The target is a bacterial PPC domain-containing protein, or one domain of it: MEYEEGKTGRIFVLRFDHGDDFVSLIHSFAKEKQIKIGYLHVIGAFLASDIVTGPKRPVLPPQLNWTSFSEGWEVLGFGTILWENGEPRIHVHAGLGKGKNTLLGCVRKRADVFLTIEAVITEITDIKACRKFNRKAGVSILDFT

The starting antibody Fv, with heavy (HC) and light (LC) chains each numbered sequentially: VH: QVQLVQSGAEVKKPGSSVKVSCKASGGTISYLPVSWVRQAPGQGLEWMGWIIPLNGKTNYAQKFQGRVIITADESSNTAYMELNSLKSEDTAVYYCAKRNLGGIVYDGEGPNEKYYIWGQGTMVTVSS VL: DIVLTQTPLSLPVSLGDQASISCRSSQSTDDEYEYSELHWYLQKPGQSPKLLIYKESNRDSGVPDRFSGSGSGTDFTLKISRVEAEDLGVYFCSQTDRSRLMTFGAGTKLELK

Predicted starting complex, target first:
Amino acid sequence: MEYEEGKTGRIFVLRFDHGDDFVSLIHSFAKEKQIKIGYLHVIGAFLASDIVTGPKRPVLPPQLNWTSFSEGWEVLGFGTILWENGEPRIHVHAGLGKGKNTLLGCVRKRADVFLTIEAVITEITDIKACRKFNRKAGVSILDFT
Amino acid sequence: QVQLVQSGAEVKKPGSSVKVSCKASGGTISYLPVSWVRQAPGQGLEWMGWIIPLNGKTNYAQKFQGRVIITADESSNTAYMELNSLKSEDTAVYYCAKRNLGGIVYDGEGPNEKYYIWGQGTMVTVSS
Amino acid sequence: DIVLTQTPLSLPVSLGDQASISCRSSQSTDDEYEYSELHWYLQKPGQSPKLLIYKESNRDSGVPDRFSGSGSGTDFTLKISRVEAEDLGVYFCSQTDRSRLMTFGAGTKLELK
Repeated sequence: MEYEEGKTGRIFVLRFDHGDDFVSLIHSFAKEKQIKIGYLHVIGAFLASDIVTGPKRPVLPPQLNWTSFSEGWEVLGFGTILWENGEPRIHVHAGLGKGKNTLLGCVRKRADVFLTIEAVITEITDIKACRKFNRKAGVSILDFT
Repeated sequence: QVQLVQSGAEVKKPGSSVKVSCKASGGTISYLPVSWVRQAPGQGLEWMGWIIPLNGKTNYAQKFQGRVIITADESSNTAYMELNSLKSEDTAVYYCAKRNLGGIVYDGEGPNEKYYIWGQGTMVTVSS
Repeated sequence: DIVLTQTPLSLPVSLGDQASISCRSSQSTDDEYEYSELHWYLQKPGQSPKLLIYKESNRDSGVPDRFSGSGSGTDFTLKISRVEAEDLGVYFCSQTDRSRLMTFGAGTKLELK
């Protein structure tokens, strides 16, 4: 285990409207506001998205299970904002509910907002951290300078 | 199962306007963009713009900005495309298209539905 | 703006031949934050476009399995394993960006020799 201690920076409260692309807007917002490190909470609904519902096999690099959903789903999401190669990287996992169906996965592609999404972004200051490609893992992971 | 049915062919004079309708059945148009695409005789397809009927949000191709008005009526499940200041080069077949809303698709399993639905097209002829 | 370049523009075949059509995009479909989708259509004379392949490699509902799409990044291929008479027409690729702007290739005419 490795760690850094930081402090709460700026706090942003965001409303997304129907038809917005959640992923694109969070990315451009983090870049515009220069949020270097942060976390976010998300509530509301997605109309449609493609999510990663885990690896197919426990191998590196993993092949991914993709699940597509549509027609409006309740969303409870949590994510981190870090930077890799001069761009913000938004890493969000969402729990999704529709009737008796439940999905859990990583939101990596377009996520269409249904009616509204509310998000709170909390910036973290006084630490150095980024997302960096790890050759042993074959993926980008949290890295402390 | 979702179908898009467009209004009939039209013959127009230069400088006039045309309004083409696109009515959906078997599903709502409200939540995702309804796109308009045209094809001049013997030429390729050209995107004009879209509307999200639920909130009236539009996006227009720069070429048509200021000449095209895309609207929708949720109660009749119908989208409209109006093109103003017609010229002979606007002679084309005009299509509406929308992405269908599917269910859950698990790695190649899911509803047996089409991903995009296109209308049958509306011929608009602009001649003196 | 996305530019799609199709090759060849005309593809003469005999029935039963394998056919292969290429589409090259100026914008990658693999970019995590410039998300886009690449699709393949067939258009027969006097008809609206018919979707064959969506999101690079997925066959649309009702499309025969002799059609396959492949590729990633900027280079994509549509293959027909055995051409049938009903497959003749103009094939085009299309790319839909994050703003849902649609771009179309110039088309490839599949025709009998």

Every structure and effect described here comes from computational prediction rather than measurement.

What does HC D107E in CDR-H3 do? The predicted effect is positive. Both acids form a salt bridge with target K56 and a backbone hydrogen bond with W66. The longer glutamate also rests against K56 and adds a hydrogen bond to the W66 backbone, so extra reach probably helps. This variant becomes the baseline.

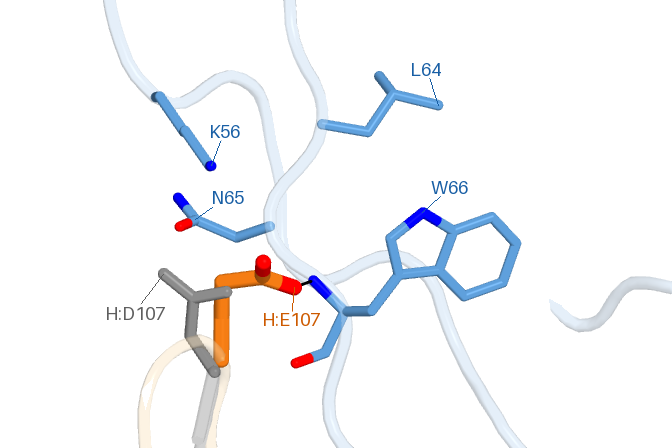
HC D107E beside target K56, L64, N65 and W66, with the old side chain gray, the new one orange and the target blue. The close-ups each come from a single predicted structure, whose polar contacts are dashed; the text goes by what most predictions agree on, which may be fewer bonds.

How does HC I104V in CDR-H3 fare? Predicted binding is essentially unchanged, and the baseline stays. The smaller valine still touches target W73 but loses N101, suggesting that the N101 contact adds little.

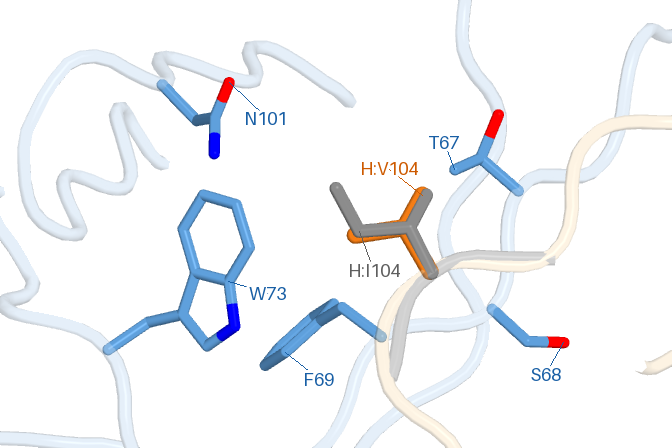
HC I104V with target T67, S68, F69, W73 and N101.

What about LC E32I in CDR-L1 with LC R100K in CDR-L3? This variant is predicted to bind more weakly and is dropped. Isoleucine trades a salt bridge with target R89 for contact with H27. Lysine keeps the salt bridge to target D112 and avoids the like charge of R110, but loses a hydrogen bond to the G19 backbone. Either lost polar contact could be responsible.

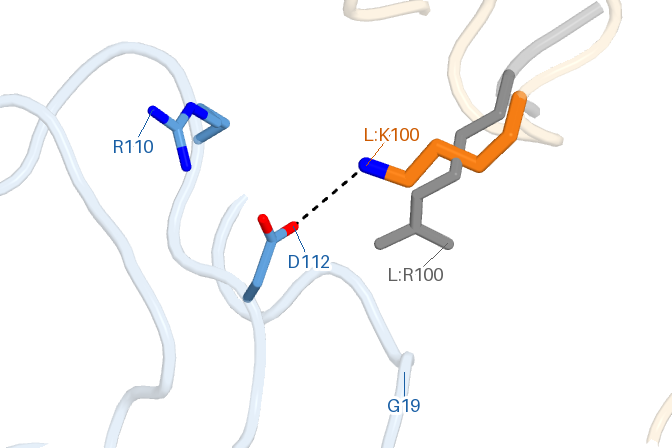
LC R100K with target G19, R110 and D112.

What follows from HC L32F in CDR-H1 and LC L101R in CDR-L3? The result is expected to be a stronger binder, and both replacements join the baseline. The larger phenylalanine keeps target L47 and also reaches A48, although HC L101 loses contact with target L47 and S70. Neither residue at LC 101 touches the target steadily. Better hydrophobic coverage is plausible, but the replacements are not tested separately.

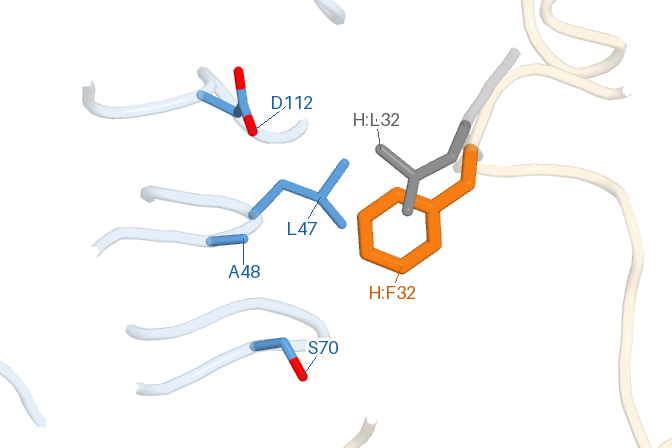
HC L32F with target L47, A48, S70 and D112.

What happens on reversing two replacements, with HC F32L and HC E107D? The predicted effect is negative, so the baseline stands. Leucine gives up target A48. Aspartate keeps the K56 salt bridge and touches N65 and W66, but loses the extra hydrogen bond to W66. This agrees with the earlier preference for glutamate, without isolating HC 32.

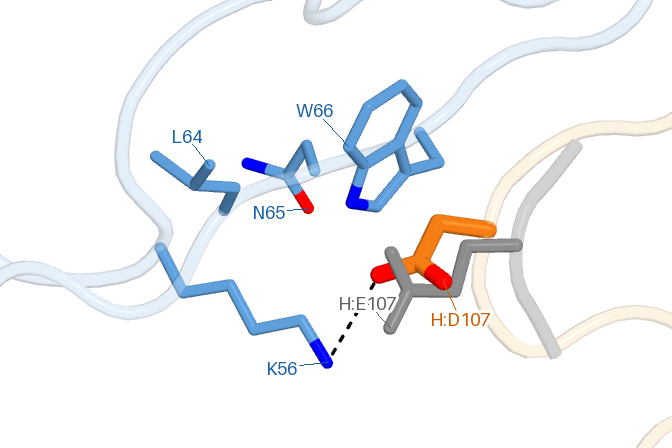
HC E107D with target K56, L64, N65 and W66.

How do HC Y31M in CDR-H1 and HC L54I in CDR-H2 compare with the baseline? The pair is predicted to bind much more weakly and is discarded. Methionine still meets target H18, L47 and F114, and isoleucine still meets H18. With the same partners retained, the contacts do not explain the drop.

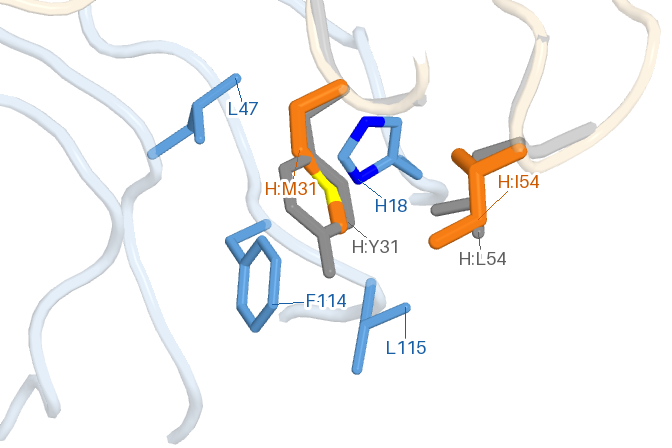
HC Y31M and HC L54I with target H18, L47, F114 and L115.

What does HC G103S in CDR-H3 do? A weaker binder is expected, and glycine stays. Serine loses the backbone-to-backbone hydrogen bond with target S70, which shifts to HC I104. HC V105 also loses its backbone bond to target S68, and HC Y106 leaves T67. Glycine's flexibility may be what lets this loop align with the target strand.

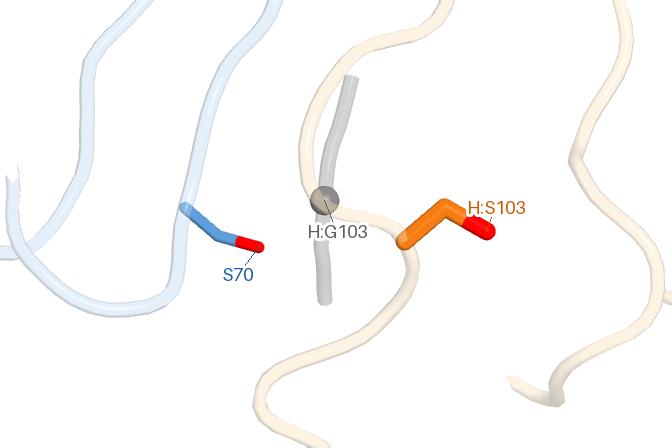
HC G103S with target S70.

What about HC K57Y in CDR-H2 with LC Y35F in CDR-L1? The predicted effect is strongly negative, and neither is kept. Lysine only grazes target D20 in this baseline, and tyrosine grazes D17 and H18 instead. Phenylalanine, lacking the hydroxyl, retains target R110 but loses K109. LC E37 also ends up near the like charge of target D50. Any of these shifts could contribute.

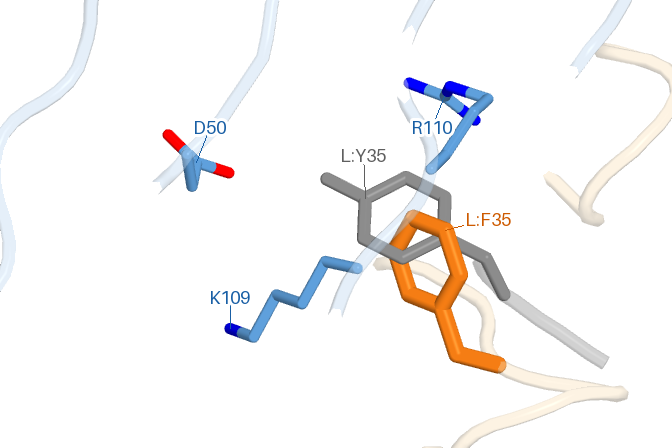
LC Y35F with target D50, K109 and R110.

How do LC Y33D and LC E37Q in CDR-L1 fare? This variant is expected to be a far weaker binder and is set aside. Tyrosine lies against target helix residues V23 and H27 and hydrogen-bonds to the I90 backbone. The short, charged aspartate does none of this, and LC Y35 loses target K109. LC 37 has no steady contact either way, making the missing ring the likelier cause.

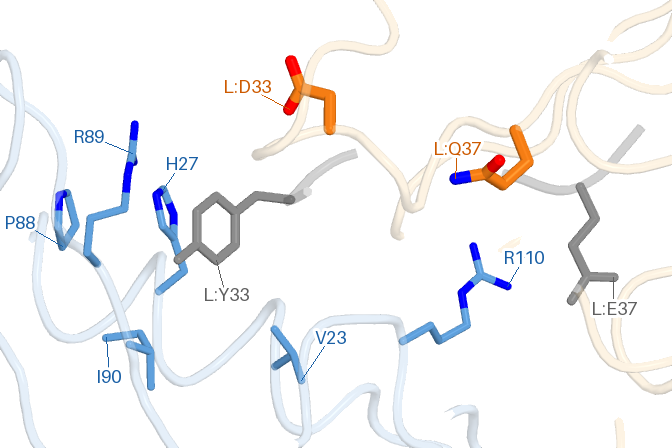
LC Y33D and LC E37Q with target V23, H27, P88, R89, I90 and R110.

What follows from HC K57E in CDR-H2 and HC G102A in CDR-H3? Predicted binding is far weaker, with no reliably placed complex, and the baseline remains. The original lysine lightly touches target D20, and the glycine brushes S70 and E71. Glutamate might repel D20 and alanine might crowd the loop, but both explanations are speculative without a trustworthy structure.

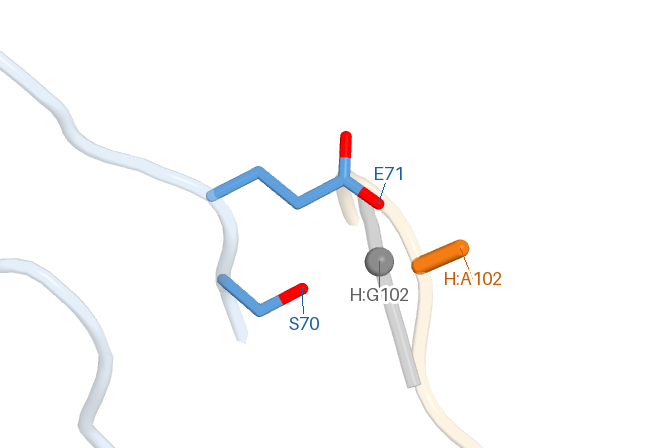
HC G102A with target S70 and E71.

What do HC N55S in CDR-H2 and LC R98K in CDR-L3 do? Together they have a negative predicted effect and are dropped. The shorter serine loses asparagine's hydrogen bond to the target H18 backbone. Lysine preserves the charge, but arginine's hydrogen bond to target S24 gives way to a backbone bond with R110. Side-chain reach and shape may matter at either site.

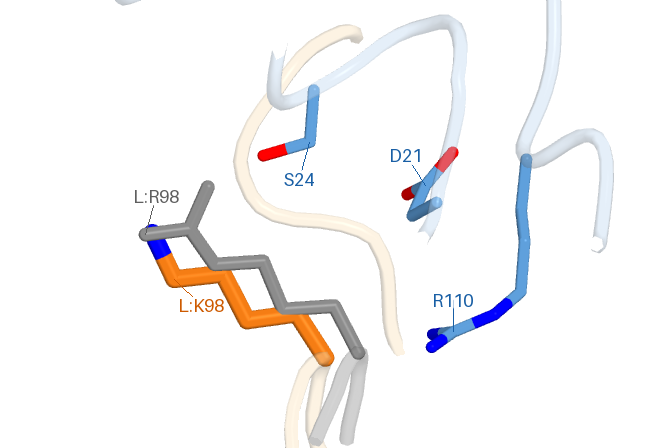
LC R98K with target D21, S24 and R110.

How about HC Y31I with HC G103D? The variant is predicted to bind far more weakly, leaving the baseline in place. Isoleucine keeps target L47, F114 and the backbone bond to H18, but no longer lies against H18. Aspartate loses glycine's hydrogen bonds to target S70 and only skims that strand. This fits the earlier serine result, although both replacements may contribute.

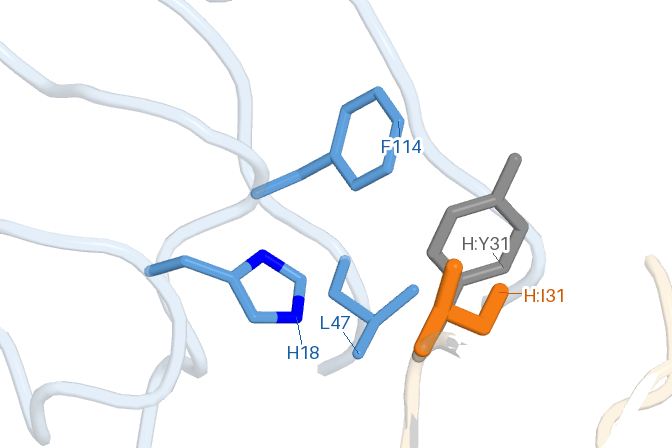
HC Y31I with target H18, L47 and F114.

What happens with HC I104L and HC G110K in CDR-H3? Tighter binding is predicted, and the pair becomes the baseline. Leucine keeps target W73 and exchanges polar N101 for hydrophobic L103, plausibly a better match. HC L101 regains target L47 and HC E107 touches N65, while HC F32 loses A48. HC 110 makes no steady contact before or after, though an indirect contribution remains possible.

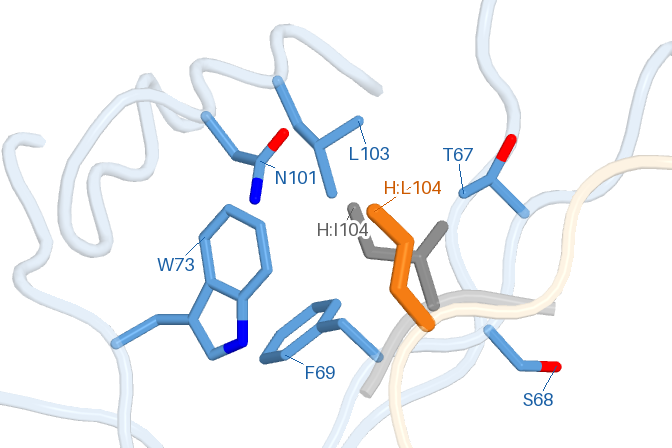
HC I104L with target T67, S68, F69, W73, N101 and L103.

What does HC L54E in CDR-H2 do? Its predicted effect is strongly negative, so leucine stays. Glutamate still touches target H18 and adds L115, while HC L101 loses target L47. Placing a charge against a hydrophobic neighbor probably costs more than the added contact returns.

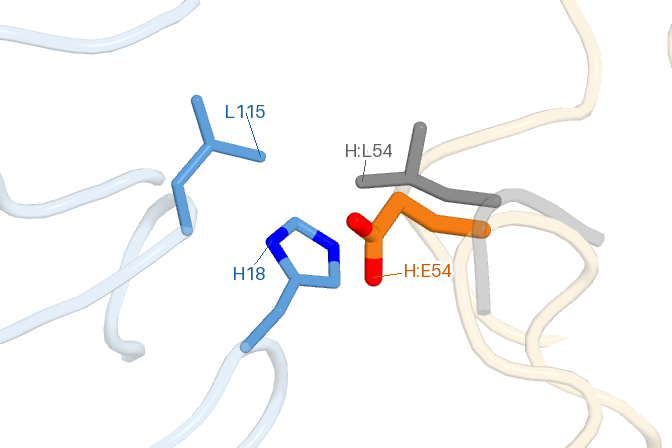
HC L54E with target H18 and L115.

The best design carries HC L32F, HC I104L, HC D107E, HC G110K and LC L101R, and is predicted to bind far more tightly than the start: VH: QVQLVQSGAEVKKPGSSVKVSCKASGGTISYFPVSWVRQAPGQGLEWMGWIIPLNGKTNYAQKFQGRVIITADESSNTAYMELNSLKSEDTAVYYCAKRNLGGLVYEGEKPNEKYYIWGQGTMVTVSS VL: DIVLTQTPLSLPVSLGDQASISCRSSQSTDDEYEYSELHWYLQKPGQSPKLLIYKESNRDSGVPDRFSGSGSGTDFTLKISRVEAEDLGVYFCSQTDRSRRMTFGAGTKLELK

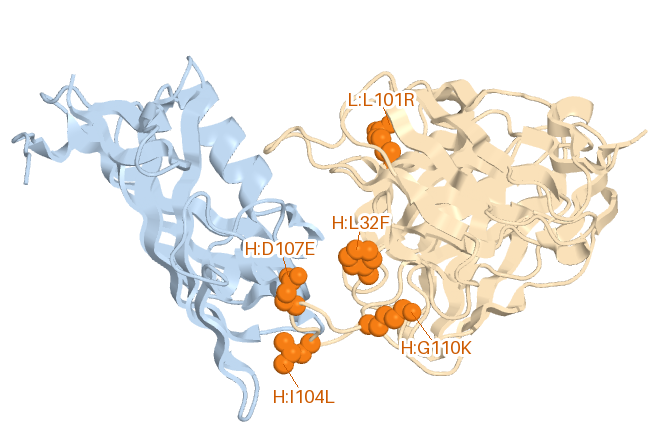
The final complex, with the target pale blue, the binder pale orange and side chains that differ from the start as orange spheres.

For this target, the predictions favor a CDR-H3 that pairs its backbone with the strand through W66, S68 and S70. That calls for glycine at HC 103, a hydrophobic side chain at HC 104 against target W73, and glutamate at HC 107 reaching target K56. Around target H18 and L47, they favor HC Y31, F32, L54 and N55. On the light chain, LC Y33 covers the target helix and LC Y35 meets target K109 and R110. The modelled salt bridges join HC K57 to target D20, LC E32 to R89, LC K55 to D50 and LC R100 to D112.

The clearest things to avoid are a side chain at HC 103 and an acid at HC 54. The predictions also favor keeping the tyrosines at HC 31, LC 33 and LC 35 and the charge pairs, though that evidence comes from combined replacements.